# Worked Problems in Binder Design: An Antibody Fv against a Cyclophilin TM1367-like Protein

The target is a bacterial cyclophilin TM1367-like domain-containing protein; the binder is an antibody Fv, made of VH and VL. Every structure and every verdict on binding here is computed, and nothing was measured in a laboratory.

Target sequence: MERKIVLKTGRHTIDVILKEAPLAKKIYNALPFESKAHIWGKEIYFEIPVSAGIEHPVNEVEKRDIAYWPEGRYLRLFFGSTPISKGENPIPASEVEVIGKVTSNYNEFEKVGPGDKITEETHLDAETDGQER

Starting design: VH: EVQLVESGGGVVQPGGSLRLSCAASGFTFSSKAMHWVRQAPGKGLEWVSVILYGSSHIYYADSVKGRFSISRDDSKNSLYLQMNSLRTEDTALYYCAKLNLIPPPSSSGNGDYSNVWGQGTTVTVSS VL: QSVLTQPPSASGTPGQRVTISCSGSSSNVNIDEVNWYQQLPGTAPKLLIYSADRRPSGVPDRFSGSKSGTSASLAISGLQSEDEADYYCAAPGKGYPQVFGGGTKLTVL

A model of the two together, with the target as the first chain:
């Protein structure tokens, strides 16, 4: 089963496909959330109300990865170099578990600024919200 | 309360070596990025090196690459800086610092995610 | 580590508001993640502001941070004699997890 979520900020949307993993399922089942964006180079991160450990820790991430950092309760979205990167690929500041991939156009990532409101919803919830308009 | 205590400074000749130590307490050392920052007499702060959790990533200022080696021993809550091929321009007060790269959502002056500096240890390189 | 520029000095009298600027290139530093440190004479630096405008608990609210474009500012309102110190901005830079500004010596007249 492919779990899809949507991150909404203003008029922009970021589509995410979650991995088949217990952590990703726990986050999916707790949706929706509302968060504030933080920016760290070409990384967007924001707090979610899910506390969990990680089972598949990594020190390396790829562009389009969305990951979870348990100490901050952050979802972390990587779309390019972070301040500690040596090239164009992201290096995370902390150990994370990758929980999915972003499928949207990169241009939508770059429109997210510090303090922007983000809502995190299932794909089905996002469609229902649009129909109510 | 978070504490960082540096030691191992001293006077050495150019070309010599020193090993600095930093004893940490009051926080979960193994999961934190740990830094060395130096300050030459009458000068500003200069970042030297960082080692991330579990020694996963290590970075050096260009001025010390190839001469300095940062390490950590998480079982002893200790940070180290091995300084080789020392030069007179390495003369400084060396600080151990716990600096967040990404702050936690409820950052405070207390506890596990506080930003804390030690008092420093002096290294003097003179002939 | 000259990629962050601060004025070398600033001054004010007790009760005044003083600002200290920190500017950098967007290609070389992330000014949105600027921290501000206070270094009192003979002491270690202390964090005053993180993430440009957030204040840790225990730091008086007369210290505030802001950013605009490629610049950040530290503001000190209600200046007190104990504020006489060196002030450093710091931010992530390209290939450097932390880059410090040159420092600003604040004198309270």
């Amino acid at each position: 089963m492919e779990r899809k979520i949507v991150l909404k900020t203003g008029r922009h949307t970021i589509d995410v496909i979650l991995k088949e993993a217990p952590l990703a399922k726990k986050i999916y089942n707790a949706l929706p959330f509302e968060s504030k964006a933080h920016i760290w180079g070409k990384e967007i991160y924001f707090e979610i109300p899910v506390s969990a450990g990680i089972e598949h820790p990594v020190n390396e991430v790829e562009k389009r990865d969305i990951a979870y950092w348990p100490e901050g309760r952050y979802l972390r979205l990587f779309f390019g170099s972070t301040p500690i990167s040596k090239g164009e690929n992201p290096i995370p500041a902390s150990e994370v578990e990758v929980i999915g991939k972003v499928t949207s156009n990169y241009n939508e990532f770059e429109k997210v600024g510090p303090g922007d409101k983000i809502t995190e919803e299932t794909h089905l919830d996002a469609e229902t919200d649009g129909q109510e308009r | 309360e978070v504490q960082l205590v540096e030691s191992g400074g001293g006077v050495v000749q150019p070309g010599g070596s020193l090993r600095l130590s930093c004893a940490a307490s009051g926080f979960t050392f193994s999961s934190k990025a740990m830094h060395w920052v130096r300050q030459a007499p009458g000068k500003g702060l200069e970042w030297v090196s960082v080692i991330l959790y579990g020694s996963s990533h290590i970075y050096y200022a260009d001025s010390v690459k190839g001469r300095f080696s940062i390490s950590r021993d998480d079982s002893k809550n200790s940070l180290y800086l091995q300084m080789n091929s020392l030069r007179t321009e390495d003369t400084a007060l060396y600080y151990c610092a716990k600096l967040n790269l990404i702050p936690p959502p409820s950052s405070s002056g207390n506890g596990d995610y506080s930003n804390v500096w030690g008092q420093g240890t002096t290294v003097t390189v003179s002939s | 580590q000259s990629v962050l520029t601060q004025p070398p000095s600033a001054s004010g009298t007790p009760g005044q508001r003083v600002t200290i600027s920190c500017s950098g290139s967007s290609s070389n530093v992330n000014i949105d993640e600027v921290n501000w440190y206070q270094q009192l004479p003979g002491t270690a630096p202390k964090l005053l502001i993180y993430s440009a405008d957030r204040r840790p608990s225990g730091v008086p609210d007369r210290f505030s941070g802001s950013k605009s474009g490629t610049s950040a500012s530290l503001a000190i309102s209600g200046l007190q004699s104990e504020d006489e110190a060196d002030y450093y901005c710091a931010a992530p830079g390209k290939g450097y997890p932390q880059v410090f500004g040159g420092g600003t010596k604040l004198t309270v007249l």

Residues are numbered sequentially along each chain. Each variant is compared with the template, meaning the best design so far.

In the starting model, VH does most of the work. Its third loop lies on the target's strands: Leu101 packs on Trp40, Ile84 and Ala93, and Ile102 on Trp40, Tyr45, Tyr74 and Ala93. Pro105 covers Glu47, Gly72 and Tyr74, while Tyr113 rests on Glu71. The second VH loop faces the target's loops, with Tyr53 on Asn59, Ser94 and Glu95, His57 on Ile91, and Tyr59 on Ile84 and Lys86. VL adds Glu33 against Trp40, Pro92 against Pro83 and Pro97 against Ile84.

## 1. VH I102V/G109L with VL N30E

Q: Does the VH I102V/G109L, VL N30E variant enhance binding of the binder to the target?

A: No, it is predicted to reduce binding by a large margin, so the template stays. VH Ile102 sits among the target's Trp40, Tyr45, Tyr74 and Ala93. VH Gly109 has no lasting contact, and VL Asn30 only grazes Ile39, Trp40, Gly41 and Pro83. The variant yields no dependable placement, so its new contacts cannot be read. One possible factor is the negative charge that N30E brings close to nonpolar Ile39 and Trp40.

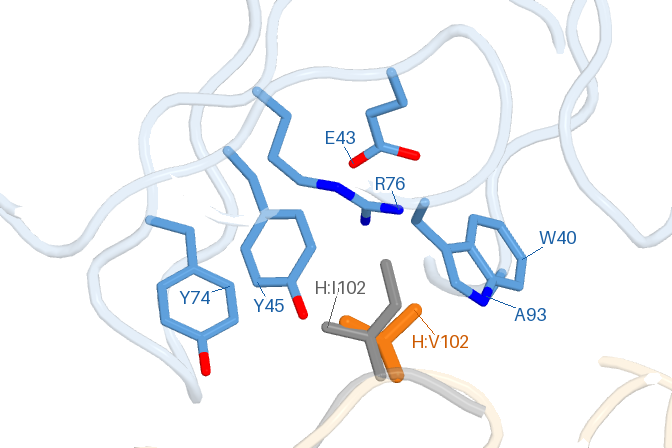
Close-up of VH I102V, with the old side chain gray, the new one orange, and the target's Trp40, Glu43, Tyr45, Tyr74, Arg76 and Ala93 blue. Each close-up shows one of several predicted models, with close polar atoms joined by dashes; only those that persist from model to model count as bonds in the text.

## 2. VH H57L/P105T with VL R54T

Q: How is the thermodynamic favourability of binding affected by VH H57L/P105T with VL R54T?

A: It is predicted to go down, and by a lot; the template is unchanged. In the template, the VH His57 side chain hydrogen-bonds to the backbone of the target's Asn59 and packs on Ile91. VH Pro105 covers Glu47, Gly72 and Tyr74, and VL Arg54 lies at the fringe near His38 and Tyr45. The model cannot place this variant reliably. Leucine cannot replace histidine's side-chain hydrogen bond, which may contribute, but the three substitutions are not separated.

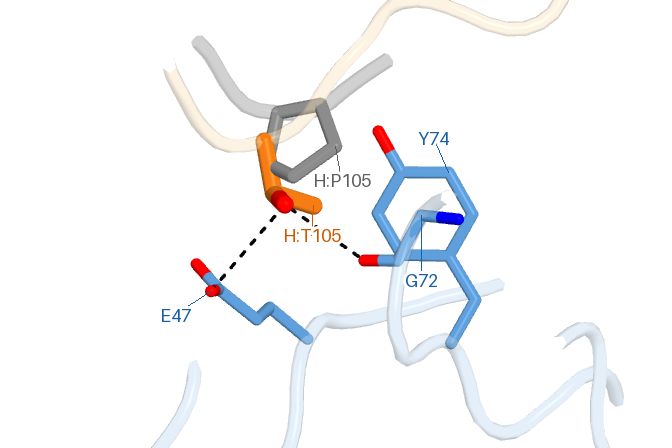
Close-up of VH P105T with the target's Glu47, Gly72 and Tyr74.

## 3. VH Y59W/P103G/P104L

Q: When comparing with the template, could you kindly tell me if the VH Y59W/P103G/P104L version has improved binding to the target?

A: No, binding is predicted to decline sharply, and the template stands. The Tyr59 side chain hydrogen-bonds to the backbone of the target's Ile84 and packs on Ile84 and Lys86. Pro103 uses its own backbone to hydrogen-bond to Tyr74, which Pro104 only brushes. No trustworthy arrangement emerges for the variant. Glycine is far more flexible than proline, so P103G may loosen the loop, though the blame could lie with any of the three.

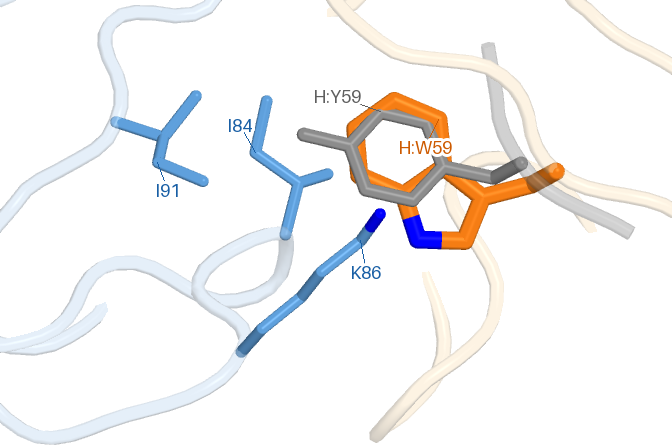
Close-up of VH Y59W with the target's Ile84, Lys86 and Ile91.

## 4. VH Y59N/L101G with VL G95D

Q: Is binding to the target diminished in the VH Y59N/L101G, VL G95D variant?

A: Yes, it is predicted to be greatly diminished, and the template is kept. Tyr59 again starts on Ile84 and Lys86. VH Leu101 packs on the target's Trp40, Ile84 and Ala93 and makes a backbone hydrogen bond to Trp40; VL Gly95 lies at the margin of Pro83 and Ser85. The variant's interface is too uncertain to describe. L101G removes a whole nonpolar side chain from a nonpolar patch, a plausible but unisolated cause.

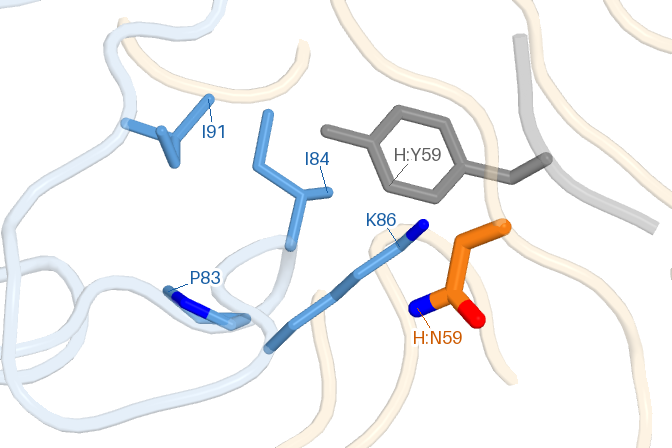
Close-up of VH Y59N with the target's Pro83, Ile84, Lys86 and Ile91.

## 5. VH I102V/P105S

Q: Does the VH I102V/P105S variant enhance binding of the binder to the target?

A: No, it is predicted to reduce binding heavily, and the template does not change. Ile102 occupies the cluster of Trp40, Tyr45, Tyr74 and Ala93, while Pro105 rests on Glu47, Gly72 and Tyr74. Once more the model commits to no clear placement. Valine is slightly smaller than isoleucine and may fill the cluster less well, but P105S changes at the same time.

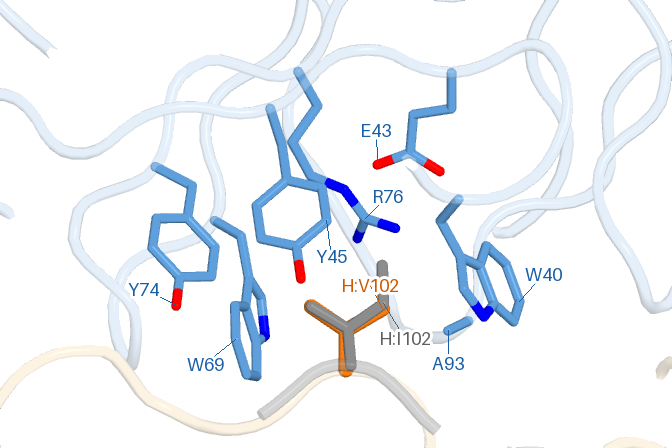
Close-up of VH I102V with the target's Trp40, Glu43, Tyr45, Trp69, Tyr74, Arg76 and Ala93.

## 6. VH S108G/G109L

Q: How is the thermodynamic favourability of binding affected by VH S108G/G109L?

A: It is predicted to be essentially unaffected, and the template is retained without these substitutions. Neither position holds the target steadily before or after, which probably explains the small effect. Elsewhere, the VL Asn30 side chain gains a hydrogen bond to the backbone of Ile39, and VL Gly95 pairs backbone to backbone with Pro83. VH Leu101 loses its backbone hydrogen bond to Trp40.

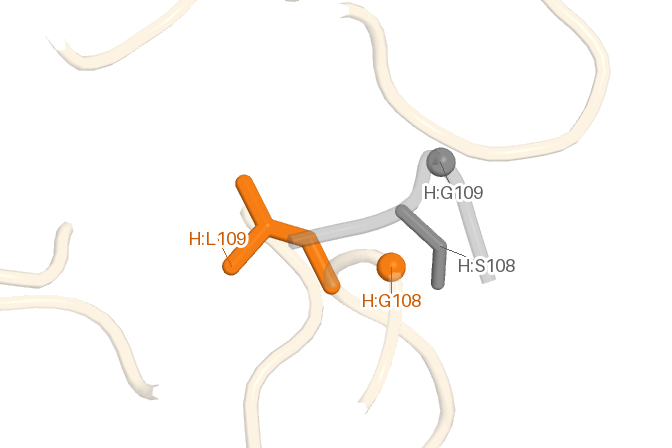
Close-up of VH S108G/G109L, with no target residue close enough to be drawn.

## 7. VH P105S/Y113N with VL P92A

Q: When comparing with the template, could you kindly tell me if the VH P105S/Y113N, VL P92A version has improved binding to the target?

A: Yes, binding is predicted to improve, and this variant becomes the template. Ser105 stays on the target's Glu47 and Gly72, leaves Tyr74, and gains a side-chain hydrogen bond to the backbone of Gly72. Asn113 remains on Glu71, and VL Ala92 on Pro83. VL Glu33 trades packing on Trp40 for a hydrogen bond to His38. Serine's hydroxyl offers polar bonding that proline's side chain lacks, which may help, but the gain belongs to the set.

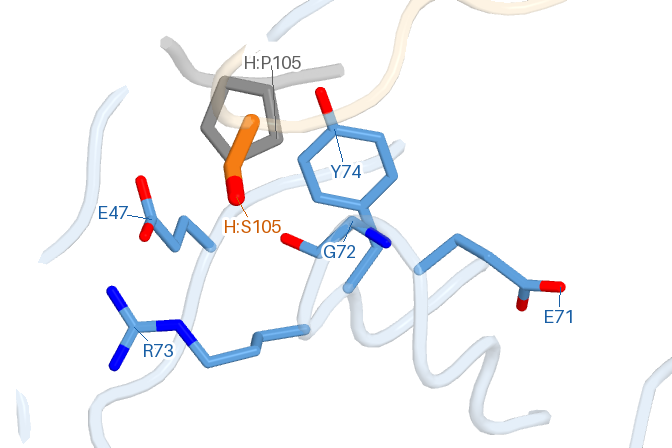
Close-up of VH P105S with the target's Glu47, Glu71, Gly72, Arg73 and Tyr74.

## 8. VH Y53W/N113D

Q: Is binding to the target diminished in the VH Y53W/N113D variant?

A: Yes, it is predicted to be diminished, so the template holds. Trp53 still packs on Asn59, Ser94 and Glu95, adds Ala93 and hydrogen-bonds to Asn59, but loses tyrosine's bond to the backbone of Ser94. Asp113 no longer holds Glu71, and His57 loses its bond to the backbone of Asn59. Aspartate and Glu71 are both negative, so repulsion is a likely contributor.

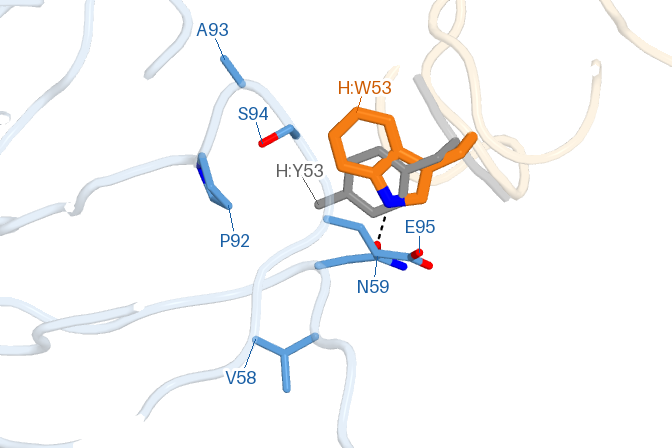
Close-up of VH Y53W with the target's Val58, Asn59, Pro92, Ala93, Ser94 and Glu95.

## 9. VH S56R with VL G95Y

Q: Does the VH S56R, VL G95Y variant enhance binding of the binder to the target?

A: No, it is predicted to reduce binding, and the template remains. Arg56 gives up serine's packing on the target's Asn59 for a salt bridge with Glu60. VL Tyr95 loses the backbone-to-backbone hydrogen bond that Gly95 makes with Pro83. The added bulk at 95 may keep the backbones apart, at a cost the new salt bridge does not cover.

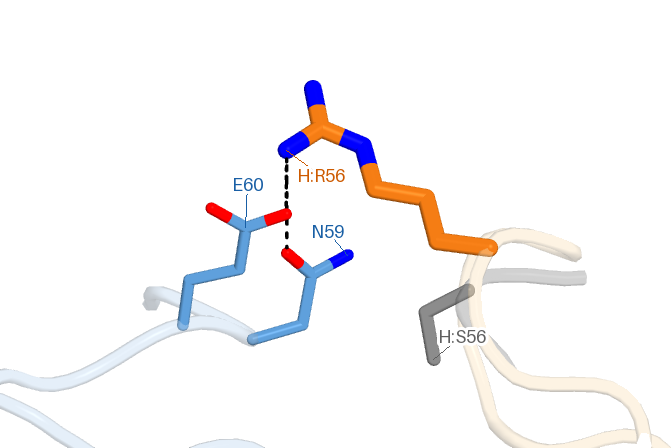
Close-up of VH S56R with the target's Asn59 and Glu60.

## 10. VH L52R/S105T with VL G95W

Q: How is the thermodynamic favourability of binding affected by VH L52R/S105T with VL G95W?

A: It is predicted to go down steeply, leaving the template as it was. VH Leu52 lightly touches the target's Ile84, Pro92 and Ala93, Ser105 holds Glu47 and Gly72, and VL Gly95 pairs with the backbone of Pro83. The variant gives no interface that can be read with confidence. Arginine's charge suits the nonpolar surroundings of position 52 poorly, which may be part of the problem.

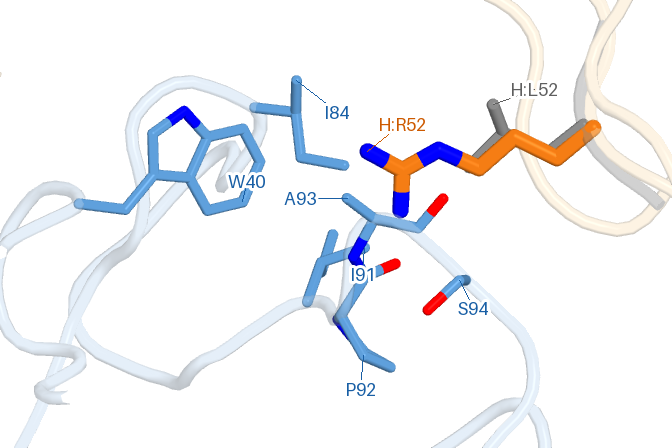
Close-up of VH L52R, laid onto the earlier design's placement, with the target's Trp40, Ile84, Ile91, Pro92, Ala93 and Ser94.

## 11. VH Y53P/L101S with VL Y96K

Q: When comparing with the template, could you kindly tell me if the VH Y53P/L101S, VL Y96K version has improved binding to the target?

A: No, binding is predicted to decline, and the template is not replaced. The whole binder shifts. Pro53 keeps only a faint touch on Asn59, Ser101 moves from Ala93 to Trp69, and VL Lys96 stays marginal near Pro83 and Ile84. Ile102 loses Tyr45, Trp69 and Tyr74, although Pro103 picks up Tyr45 and Tyr74. Proline lacks tyrosine's broad ring and hydroxyl, a likely reason for the weak hold at 53.

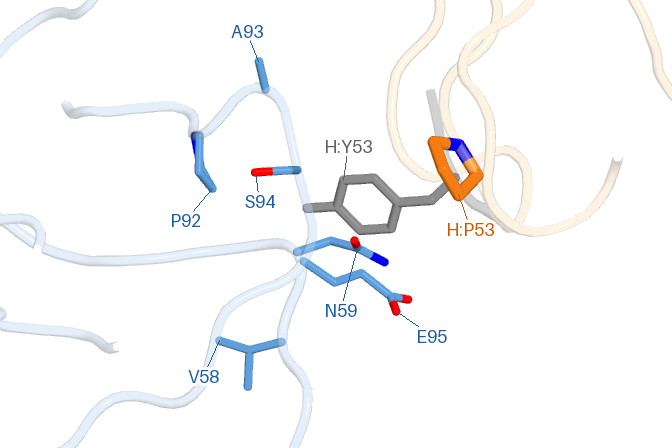
Close-up of VH Y53P with the target's Val58, Asn59, Pro92, Ala93, Ser94 and Glu95.

## 12. VH Y59S/S107E/G109L

Q: Is binding to the target diminished in the VH Y59S/S107E/G109L variant?

A: No; it is predicted to be enhanced, and this variant becomes the template. Yet Ser59 merely skims Ile84, where Tyr59 had packed and hydrogen-bonded to the backbone. Positions 107 and 109 have no lasting contact before or after. Ser105 gains packing on Tyr74, and VL Tyr96 gains a backbone-to-backbone bond with Pro83, while VH Lys32 loses a salt bridge with Glu71. These mixed changes do not clearly explain the gain.

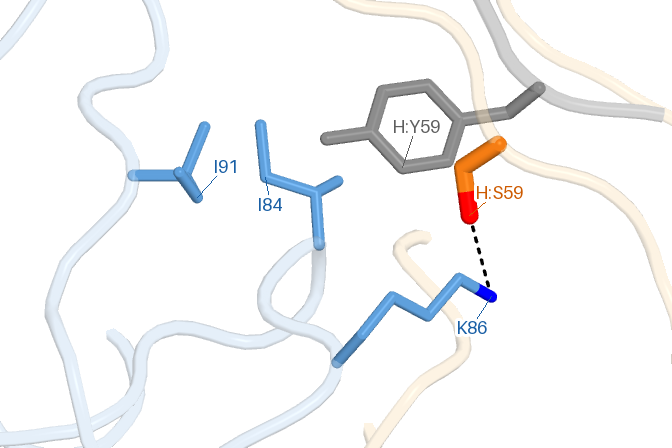
Close-up of VH Y59S with the target's Ile84, Lys86 and Ile91.

## 13. VH A33N/G54N/I102V

Q: Does the VH A33N/G54N/I102V variant enhance binding of the binder to the target?

A: No, it is predicted to reduce binding, so the template carries on. The Asn33 side chain gains a hydrogen bond to the backbone of the target's Ala93, and Asn54 just reaches Glu95. Val102 keeps Trp40, Tyr45, Tyr74 and Ala93 but loses Trp69. Leu101 gains Ile84, while Ser105 loses Tyr74. The contacts do not settle which substitution does the harm.

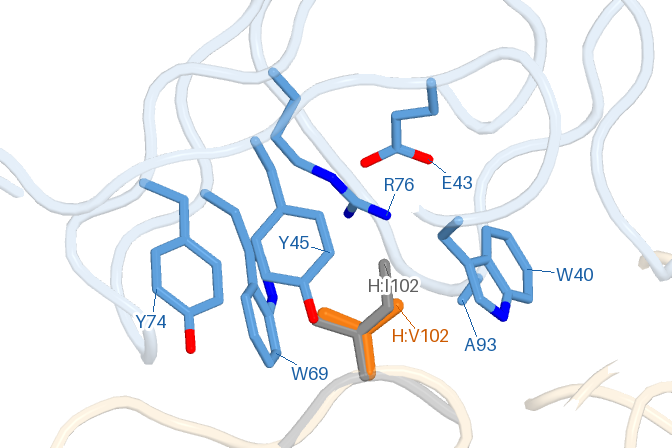
Close-up of VH I102V with the target's Trp40, Glu43, Tyr45, Trp69, Tyr74, Arg76 and Ala93.

## 14. VH H57Y/I58T with VL A52N

Q: How is the thermodynamic favourability of binding affected by VH H57Y/I58T with VL A52N?

A: It is predicted to go up, and the variant becomes the template. His57 had packed only on Ile91; Tyr57 also covers Ile84 and Lys86 and hydrogen-bonds to the backbone of Ile84. Thr58 skirts Lys86, and VL Asn52 skirts Pro114. VL Asp32 and Glu33 now pack on Ile39, while VH Ser56 leaves Asn59 and VL Asn30 loses its bond to Ile39. Tyrosine's larger ring probably explains the wider contact at 57, but not necessarily the whole gain.

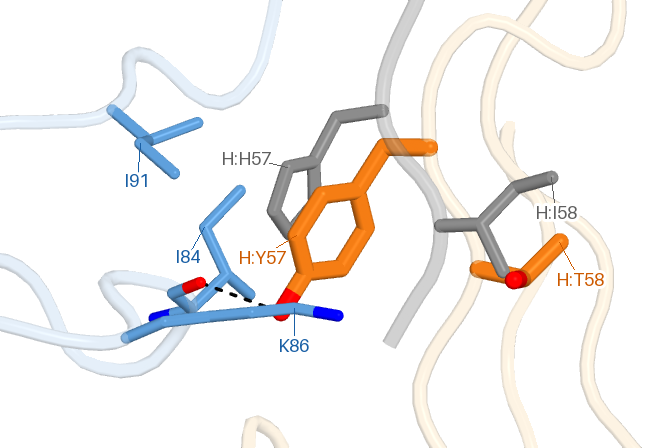
Close-up of VH H57Y/I58T with the target's Ile84, Lys86 and Ile91.

## 15. VH A33N/Y57S

Q: When comparing with the template, could you kindly tell me if the VH A33N/Y57S version has improved binding to the target?

A: Yes, binding is predicted to improve, and the template is updated to this variant. Asn33 again hydrogen-bonds through its side chain to the backbone of Ala93, something alanine cannot do. Ser57 is left with only light touches on Ile84, Lys86 and Ile91. Meanwhile Leu52 packs on Ile84 and Tyr53 adds Ala93. The new polar bond may outweigh the lost tyrosine contacts, though the pair is not separated.

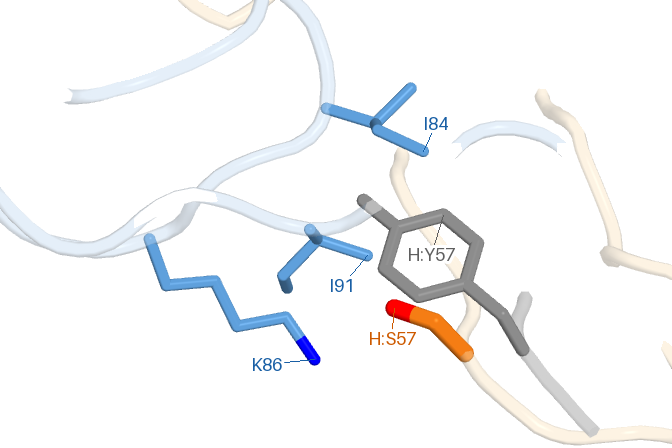
Close-up of VH Y57S with the target's Ile84, Lys86 and Ile91.

## 16. VH I102V/S108G/N110G

Q: Is binding to the target diminished in the VH I102V/S108G/N110G variant?

A: Yes, it is predicted to be severely diminished, and the template is unchanged. Val102 keeps Trp40, Tyr45, Trp69 and Tyr74 and even adds Ala93, so contacts at 102 do not explain the drop. Positions 108 and 110 lack steady contact throughout. VL Glu33 loses its packing on Ile39 and its hydrogen bond to that residue's backbone. Two added glycines may make the VH loop too flexible.

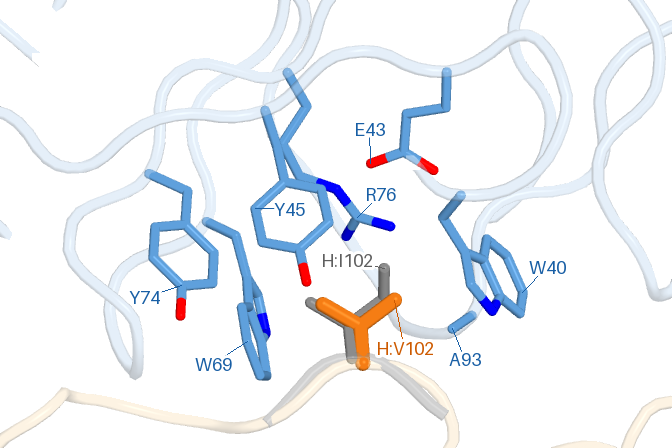
Close-up of VH I102V with the target's Trp40, Glu43, Tyr45, Trp69, Tyr74, Arg76 and Ala93.

## The final design

The best design is the template set in problem 15, predicted to bind far better than the starting design. It carries VH A33N/H57S/I58T/Y59S/P105S/S107E/G109L/Y113N and VL A52N/P92A.

Final design: VH: EVQLVESGGGVVQPGGSLRLSCAASGFTFSSKNMHWVRQAPGKGLEWVSVILYGSSSTSYADSVKGRFSISRDDSKNSLYLQMNSLRTEDTALYYCAKLNLIPPSSESLNGDNSNVWGQGTTVTVSS VL: QSVLTQPPSASGTPGQRVTISCSGSSSNVNIDEVNWYQQLPGTAPKLLIYSNDRRPSGVPDRFSGSKSGTSASLAISGLQSEDEADYYCAAAGKGYPQVFGGGTKLTVL

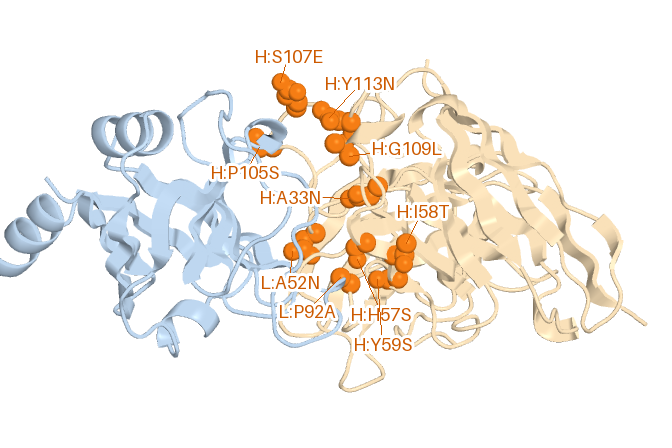
The whole final complex, with the target pale blue, the binder pale orange, and the side chains that differ from the start shown as orange spheres.

## What this target wants from a binder

The predictions favor a nonpolar core from the third VH loop. Leu101 packs on Trp40 and Ala93, and Ile102 on Trp40, Tyr45, Trp69 and Tyr74. Glycine or serine at 101, and valine at 102, appear only in losing sets, so keeping leucine and isoleucine is the safer choice, though neither position was tested alone. At 105, serine is carried forward beside Gly72, while threonine appears only in losing sets.

In the other VH loops, Asn33 offers a hydrogen bond to the backbone of Ala93, and it appears in both a losing and a winning set. Tyr53 suits Asn59, Ala93, Ser94 and Glu95; tryptophan and proline there both came with losses. Position 52 favors nonpolar leucine near Ile84 over arginine. Large side chains at 57 and 59 seem dispensable, since serine is carried forward at both.

On VL, Gly95 deserves protection: aspartate, tyrosine and tryptophan all sit in losing sets, and glycine pairs closely with the backbone of Pro83. Small Ala92 suits Pro83, and Glu33 bonds to His38 and the backbone of Ile39, though Glu33 itself was never varied.

What to avoid, with the doubt that shared substitutions leave, is negative charge facing Glu71, bulk at VL 95, charge near Ile84, and extra glycines in the third VH loop.